# Designing a helical minibinder for an SDO1/SBDS protein

How does a small protein cover a greasy surface while satisfying the polar groups around it? This site mixes aliphatic side chains on helices with charged residues and proline-containing loops, so a binder must shield carbon from water without stranding charges or backbone groups. The target is a putative RNA-associated protein (SDO1, SBDS) from Nitrososphaerota, possibly just one domain of it.

Target sequence: MPHPPLRIELAMKDGRVSIDPQKNVDVQVNDIVDKLRSIIALKSENLQLEITIPAQYASQSYSVLKSVGSLKKEEWQNNGSLKAILEIPAAARPNVIDRLGSITKGSATVEVMK

Starting binder, 76 residues: SREDRVIRNLERFADRFIRLIETDPDEVFLIGLVILFRDAGRLVRRMRSRRVRRVYRRLLRRVERALREKERREAR

Modelled complex:
């Protein structure tokens, strides 16, 4: 994942957040605070997901999990199933859920932790 | 004058940003505030005023120091 200063700098360019010392300060500060908080909430929130995958899909799902996020824990059960804790950006959650559902034909369970 | 207004506004931005740095826990947000204050340097350079530039540099150092000191306290 990009370093936090790089991520915020890119998001600020997209949102066109700036200050103008020639104009009213208090109005600008309030607007800037609202904009920065909204941008940061959308870009920087991470979620931890607890994922359980049946044995028949575990191997191919494992490679997908490694590609889409940061695996914090992995536990291979005796029956071959996989339990994992995956950290992802919150914005990635719908995509990750869709990919796992497709690969496992809906048999994976995904729960948000924190 | 135009210089006086810009100096006063820069001082107010710095004071408000430093207060936020001292009170808000969100490091990414605080980094964003420092980036914004640095970005005002473009206007300061366009004004070609030694007086405004001197004040801006002093204020930028204050804002940057406030963030460094907050990070140091929270690392403990």
């Amino acid at each position: 994942m990009p370093h936090p200063p790089l991520r915020i700098e890119l998001a600020m360019k997209d949102g066109r957040v700036s200050i103008d010392p020639q104009k009213n300060v208090d109005v600008q500060v309030n607007d800037i605070v609202d904009k920065l908080r909204s941008i940061i909430a959308l870009k920087s929130e991470n979620l931890q997901l607890e994922i359980t995958i049946p044995a028949q899909y575990a191997s191919q799902s494992y490679s997908v999990l490694k590609s889409v996020g940061s695996l914090k824990k992995e536990e291979w059960q005796n029956n071959g199933s996989l339990k994992a804790i995956l950290e992802i950006p919150a914005a990635a959650r719908p995509n990750v859920i869709d990919r796992l559902g497709s690969i496992t034909k809906g048999s994976a369970t995904v729960e948000v932790m924190k | 004058s135009r210089e006086d207004r810009v100096i006063r506004n820069l001082e107010r931005f710095a004071d408000r940003f430093i207060r936020l740095i001292e009170t808000d826990p969100d490091e990414v947000f605080l980094i964003g505030l420092v980036i914004l204050f640095r970005d005002a340097g473009r206007l300061v350079r366009r004004m070609r005023s030694r007086r405004v530039r001197r004040v801006y540099r002093r204020l930028l150092r204050r804002v940057e120091r406030a963030l460094r000191e907050k990070e140091r306290r929270e690392a403990r």

Every structure and binding outcome here comes from computation, not experiment.

At the start, the binder's first helix lies along the target's middle loop, around P21, and the helix that follows it. The binder's second helix runs across a nonpolar patch that includes target M12, V17, I32, L36 and I40. Each candidate is made from the running best and compared with it. All changes are to the binder.

## Around the target's middle loop and following helix

What does L43K, in the binder's second helix, do?

Result: Predicted binding is about the same, and the starting design remains the running best. Leucine rests against target P21 and Q22. Lysine lies along D20 and P21 and hydrogen-bonds to the backbone of I19. Its long carbon chain and polar tip seem to make an even trade for leucine.

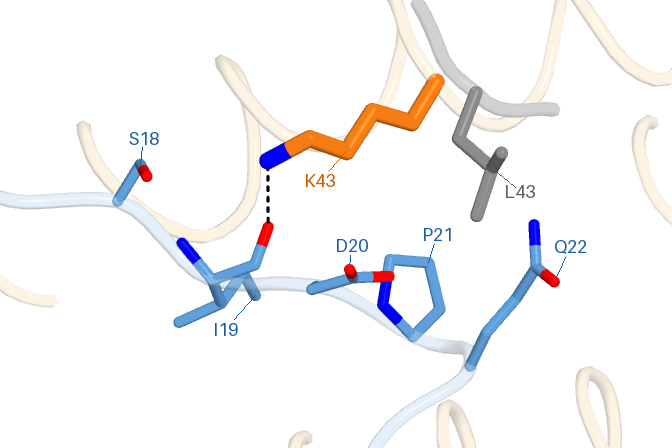
L43K beside target S18 through Q22, with the old side chain gray, the new one orange and target residues blue. The close-ups each come from a single predicted structure, whose polar contacts are dashed; some don't hold up in repeat predictions, and the text doesn't count them.

How does L20V, in the first helix, fare?

Result: This candidate is predicted to bind more weakly and is set aside. Leucine only grazes target V33, yet with valine the complex cannot be modelled reliably. So marginal a contact explains little. Valine is shorter and less suited to helices, so it may disturb the binder's own packing.

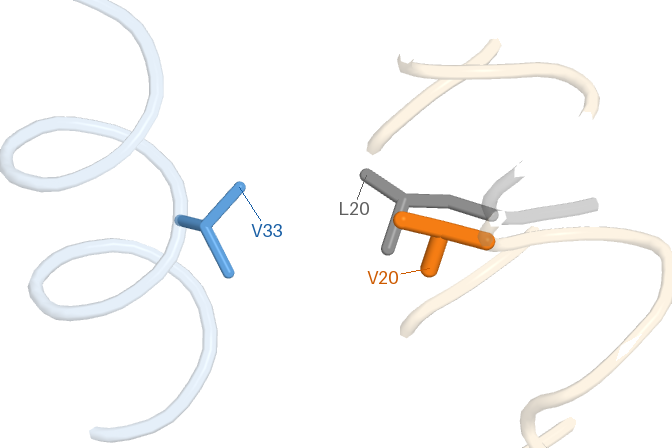
L20V with target V33.

What happens with R2H in the first helix and F29D in the second?

Result: The pair is predicted to diminish binding greatly and is dropped. No dependable bound arrangement emerges. Binder R2 hardly reaches target Q22, whereas F29 lies across target V33, L36, R37 and I40. A small, charged aspartate on that largely nonpolar surface is the likelier problem, though the changes are not tested separately.

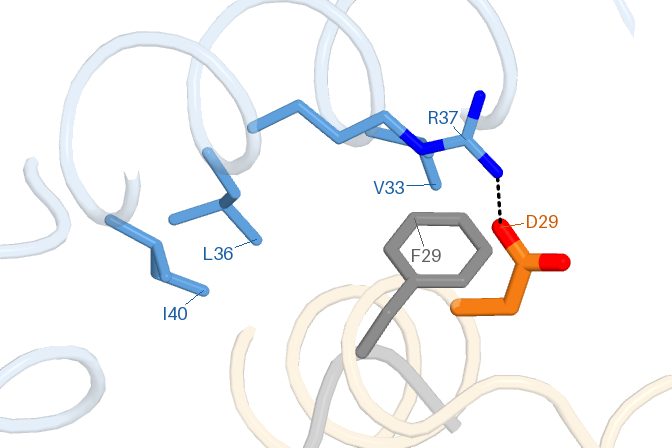
F29D with target V33, L36, R37 and I40.

Do R5M and F13I, both in the first helix, make a difference?

Result: Predicted binding holds steady, and neither change is kept. Methionine settles against target Q22, which arginine only brushes. Isoleucine retains just V25 from the phenylalanine's spread over target I19, V25, Q28 and V29. Meanwhile, binder F17 reaches target V29 and binder R16 hydrogen-bonds to target N30, perhaps making up for the missing ring.

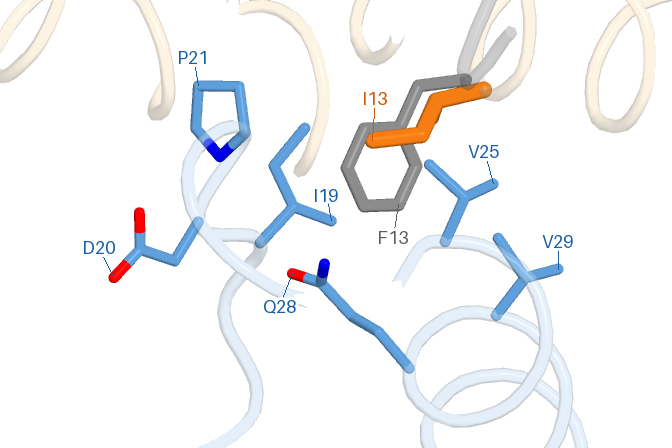
F13I with target I19, D20, P21, V25, Q28 and V29.

What about R12I, also in the first helix?

Result: The change is predicted to diminish binding, so arginine stays. Both side chains touch target V25, but only arginine forms a salt bridge with target D26. Losing that charge pair plausibly costs more than a greasier side chain repays.

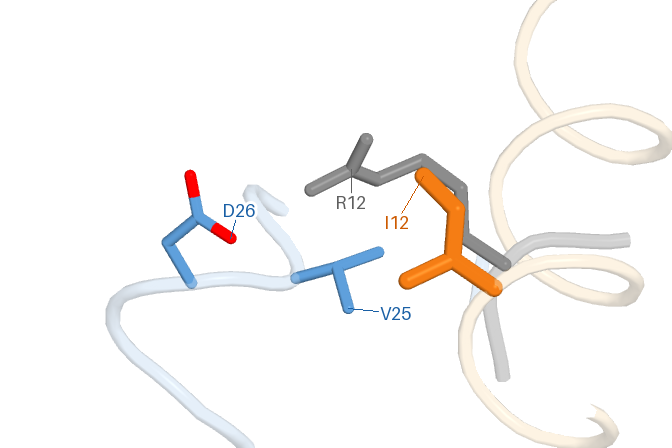
R12I with target V25 and D26.

## The binder's second helix and its neighbours

How does the second helix respond to I31R?

Result: There is no clear shift in predicted binding, and the starting design stays in place. Isoleucine touches target P5, while arginine finds no lasting partner. The P5 contact therefore looks dispensable at this position.

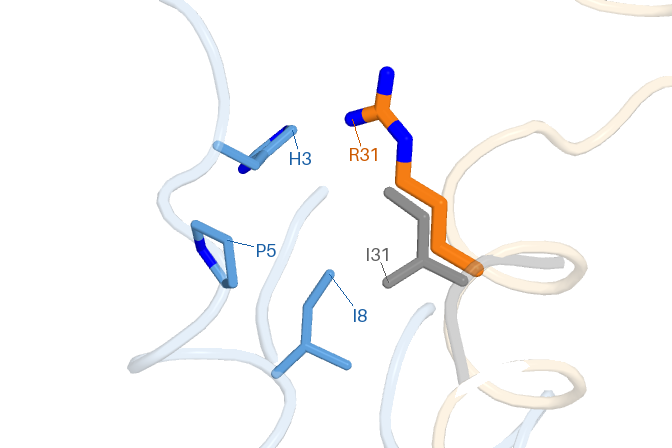
I31R with target H3, P5 and I8.

What comes of G32I and A40V in the same helix?

Result: The candidate is predicted to bind about as tightly as the running best and is not adopted. Isoleucine presses against target I8, M12, L36 and I40, where glycine makes almost no contact. Valine keeps alanine's contact with target I19 and adds P21. However, binder L36 loses target S18 and I19, so the added bulk may redistribute the packing without improving it.

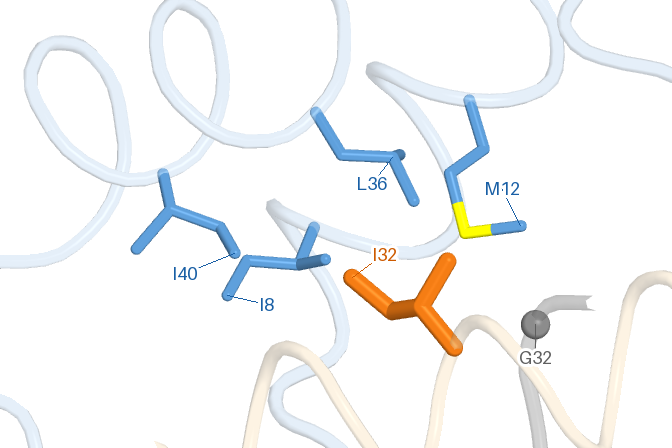
G32I with target I8, M12, L36 and I40.

Where do N9E in the first helix and I35V in the second lead?

Result: This candidate is predicted to bind far more weakly and is discarded. Its placement on the target is uncertain. Binder N9 hydrogen-bonds to the backbone of target P21 and K23, using an amide that can both donate and accept. Glutamate's carboxylate cannot donate, which suggests one cause. Valine also shortens the side chain facing target E9 and M12, so the blame cannot be assigned to either change alone.

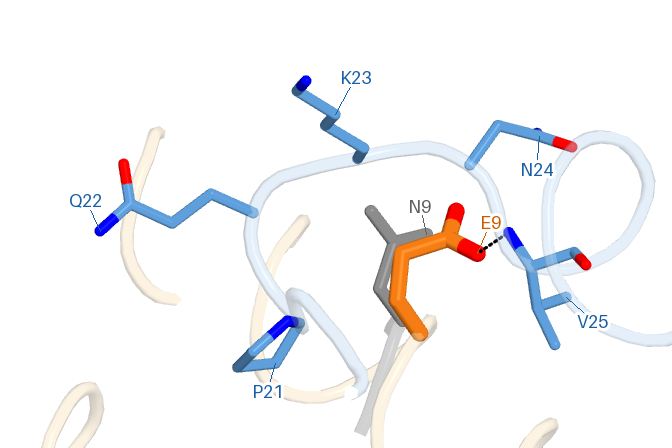
N9E with target P21, Q22, K23, N24 and V25.

What does I35Q do by itself?

Result: Predicted binding is essentially level, and the change is not taken up here. Glutamine keeps isoleucine's contact with target M12 and exchanges E9 for P4. Binder I31 also reaches target P2 and P4, while binder L36 loses target I19. Position 35 seems able to accommodate a neutral polar tip.

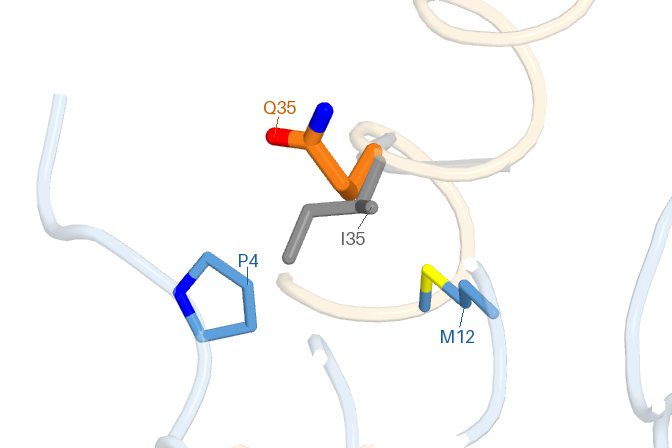
I35Q with target P4 and M12, the old binder laid onto the new pose.

How do the isomer swaps L10I and L36I, in the first and second helices, compare?

Result: Together they leave predicted binding much as it is, and both leucines stay. Binder position 10 still touches target P21. Position 36 keeps target M12, V17, S18 and I32 but loses I19. Similar size and greasiness appear sufficient in this setting.

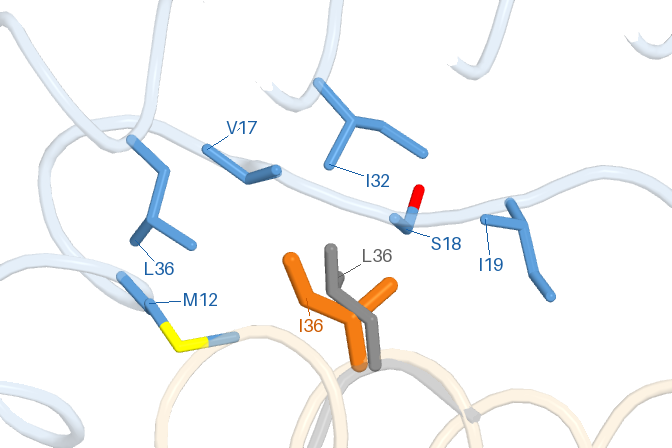
L36I with target M12, V17, S18, I19, I32 and L36.

What is the effect of L33G with I35K, both in the second helix?

Result: These changes are predicted to diminish binding sharply and are left behind. The model offers no trustworthy complex. Binder L33 only skims target L36, but glycine could loosen the helix and leave a hole in the binder. Lysine brings a charge to the position facing target M12, although acidic E9 is also nearby. Either change, or both, could be responsible.

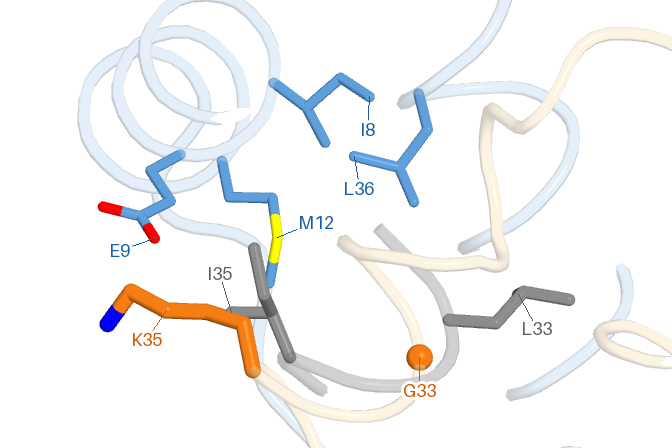
I35K and L33G with target I8, E9, M12 and L36.

Does D26L, in the loop before the second helix, matter?

Result: Predicted binding scarcely moves, so the starting design is still the running best. Leucine leans on target I40, which aspartate hardly meets. The chemistry is compatible, but this contact at the rim seems to add little.

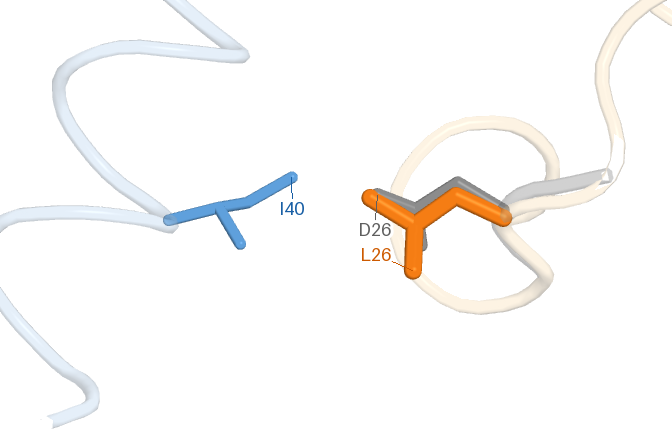
D26L with target I40, the old binder laid onto the new pose.

What happens when I31R is paired with G32A?

Result: The pair is predicted to boost binding and becomes the running best. Arginine again gives up target P5 without finding a stable partner. Alanine sets its methyl group against target M12 and L36. Since I31R alone is neutral, alanine probably supplies the gain, perhaps by filling a small gap and steadying the helix. The earlier candidate with isoleucine here shows no such benefit, though it also carries A40V.

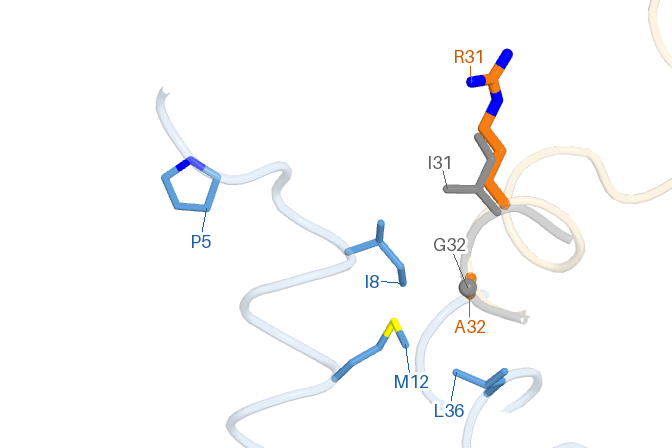
G32A and I31R with target P5, I8, M12 and L36.

## The chain ends and the central patch

What does R2M, near the binder's N-terminus, do?

Result: The candidate is predicted to bind more tightly, and M2 joins R31 and A32 in the running best. Methionine lies against target Q22, which arginine scarcely reaches. Farther away, binder R31 meets target P2 and H3 and binder V28 meets target P5, while binder I35 loses target E9 and M12. The gain may reflect this wider resettling as well as the local packing.

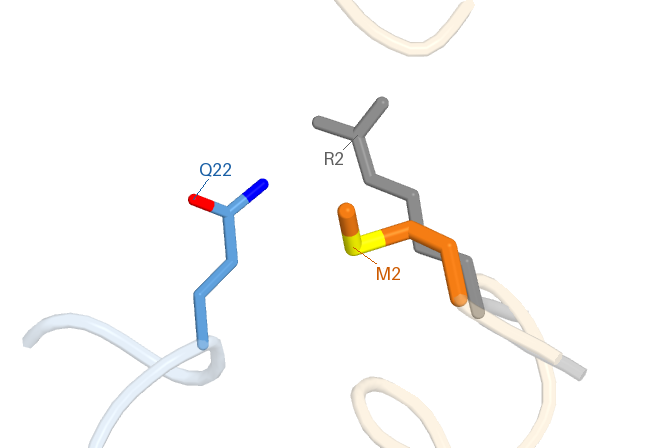
R2M with target Q22.

How does L36T, in the second helix, fare?

Result: Threonine is predicted to diminish binding and is not kept. Leucine spans target M12, V17 and I32. Threonine keeps I32 and picks up I19 but loses M12 and V17, and binder R31 lets go of target P2 and H3. A short side chain bearing a hydroxyl seems a poor match for this greasy patch.

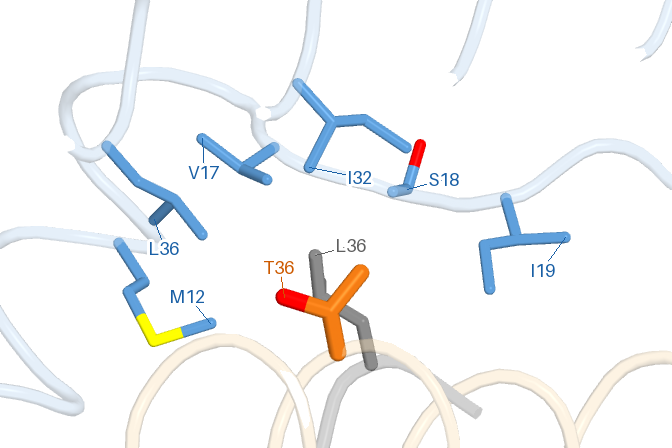
L36T with target M12, V17, S18, I19, I32 and L36.

What follows from E74A, near the end of the third helix?

Result: This design is predicted to bind more weakly, so glutamate remains. Neither side chain makes lasting contact with the target. Binder V28 and R31 lose their hold on the target's N-terminal loop, while binder I35 regains target E9 and M12. The contacts do not explain how so remote a change causes this.

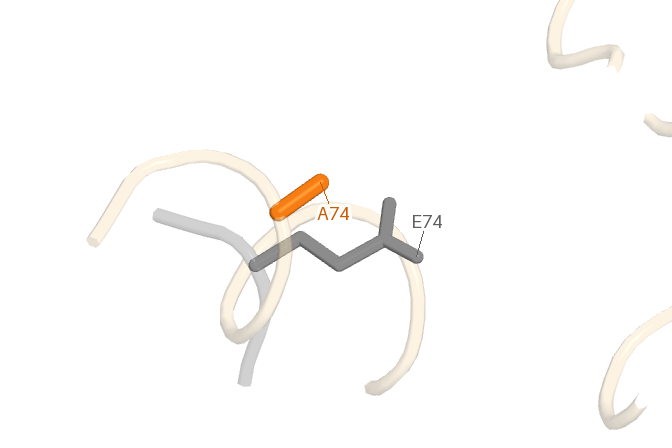
E74A, with no target residue close enough to be drawn.

What does I35Q do now that M2, R31 and A32 are present?

Result: Here it is predicted to boost binding, and it enters the running best. In this background isoleucine touches target H3 and P4, whereas glutamine spans P4 and M12. Binder R38 also gains a hydrogen bond to the backbone of target P2 and rests against H3. Glutamine may help seat the N-terminal loop beside the helix. Its neutral outcome in the starting design shows how much a change can depend on the rest of the sequence.

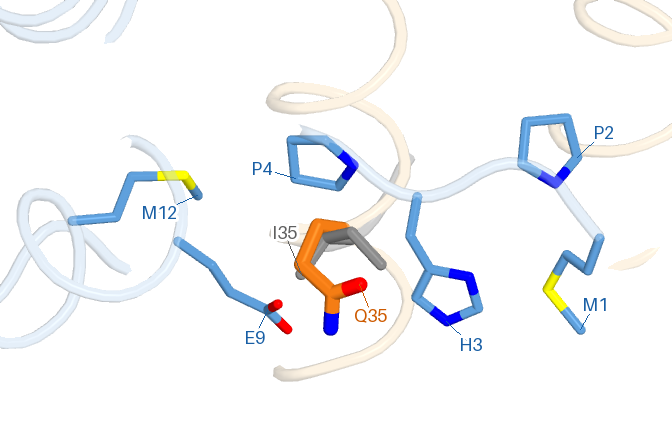
I35Q with target M1, P2, H3, P4, E9 and M12.

And L36I, this time on its own?

Result: The candidate is predicted to bind more weakly, and leucine stays. Isoleucine keeps target M12, V17 and I32 and adds S18, I19 and L36. Yet binder R31 and R38 lose their backbone hydrogen bonds to target H3 and P2, and binder L67 leaves target P2. Branching close to the backbone may shift the helix enough to spoil these contacts, which the starting design lacks. That would fit the earlier neutral outcome alongside L10I.

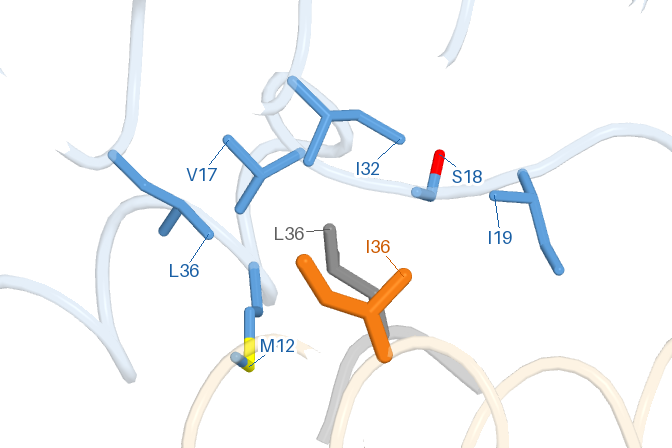
L36I with target M12, V17, S18, I19, I32 and L36.

How does the first helix respond to R5F?

Result: Phenylalanine is predicted to diminish binding by a wide margin and is rejected. It lies against target Q22, where arginine only grazes P21 and Q22. Elsewhere, binder R31 loses target H3 and P4, including its backbone hydrogen bond. The local contacts do not account for so large a drop. Methionine is tolerated here earlier, alongside F13I, so the rigid ring may matter more than the lost charge.

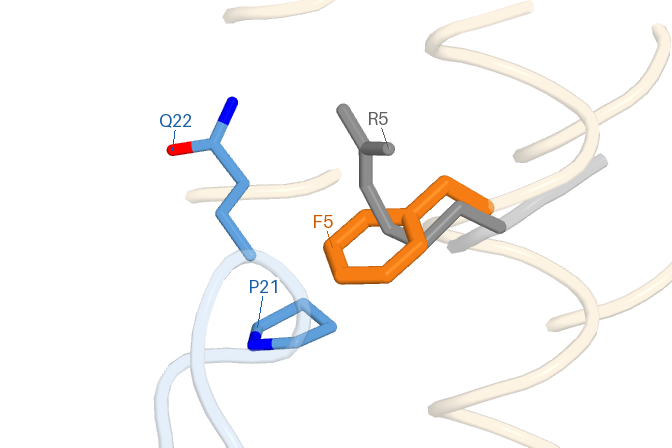
R5F with target P21 and Q22.

## The whole interface

The best design overall carries R2M, I31R, G32A and I35Q. It is predicted to bind far more tightly than the starting design, and its interface is modelled with confidence.

Final binder: SMEDRVIRNLERFADRFIRLIETDPDEVFLRALVQLFRDAGRLVRRMRSRRVRRVYRRLLRRVERALREKERREAR

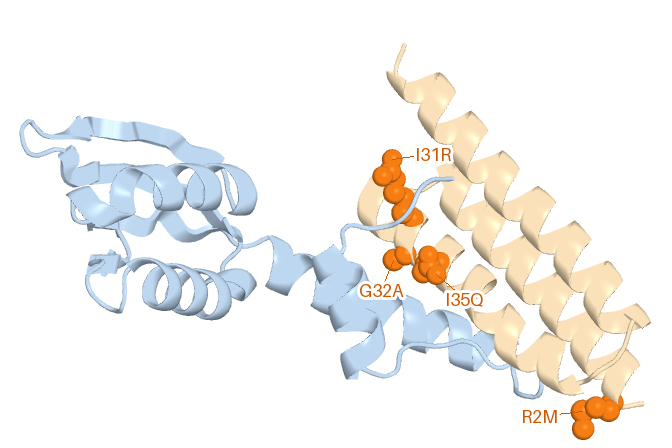
The final complex, with the target pale blue, the binder pale orange and the side chains that differ from the start as orange spheres.

The predictions favor a closely fitted nonpolar centre on the binder's second helix: aromatic F29 over target V33, L36, R37 and I40, small A32 against target M12 and L36, and leucine at 36 against target M12, V17 and I32.

On the first helix, they favor methionine at 2 beside target Q22 and retain the amide of N9 against the backbone of target P21 and K23. Arginine is preferred to isoleucine at 12, although in the final model it is binder R16 that pairs with target D26. Binder D24 pairs with target R37. At the target's N-terminal loop, the models favor long polar side chains, with binder Q35 against P4, and binder R31 and R38 bonding to the backbone of H3 and P2.

The predictions argue against threonine or isoleucine at binder position 36 in the refined interface, phenylalanine at 5, and trimming L20 or E74 despite their minimal contact. Acids at 9 or 29, glycine at 33, and valine or lysine at 35 also warrant caution, though each appears only in a paired change. Extra contact alone is a poor guide: the models favor side chains that fit the central patch while leaving the surrounding hydrogen bonds intact.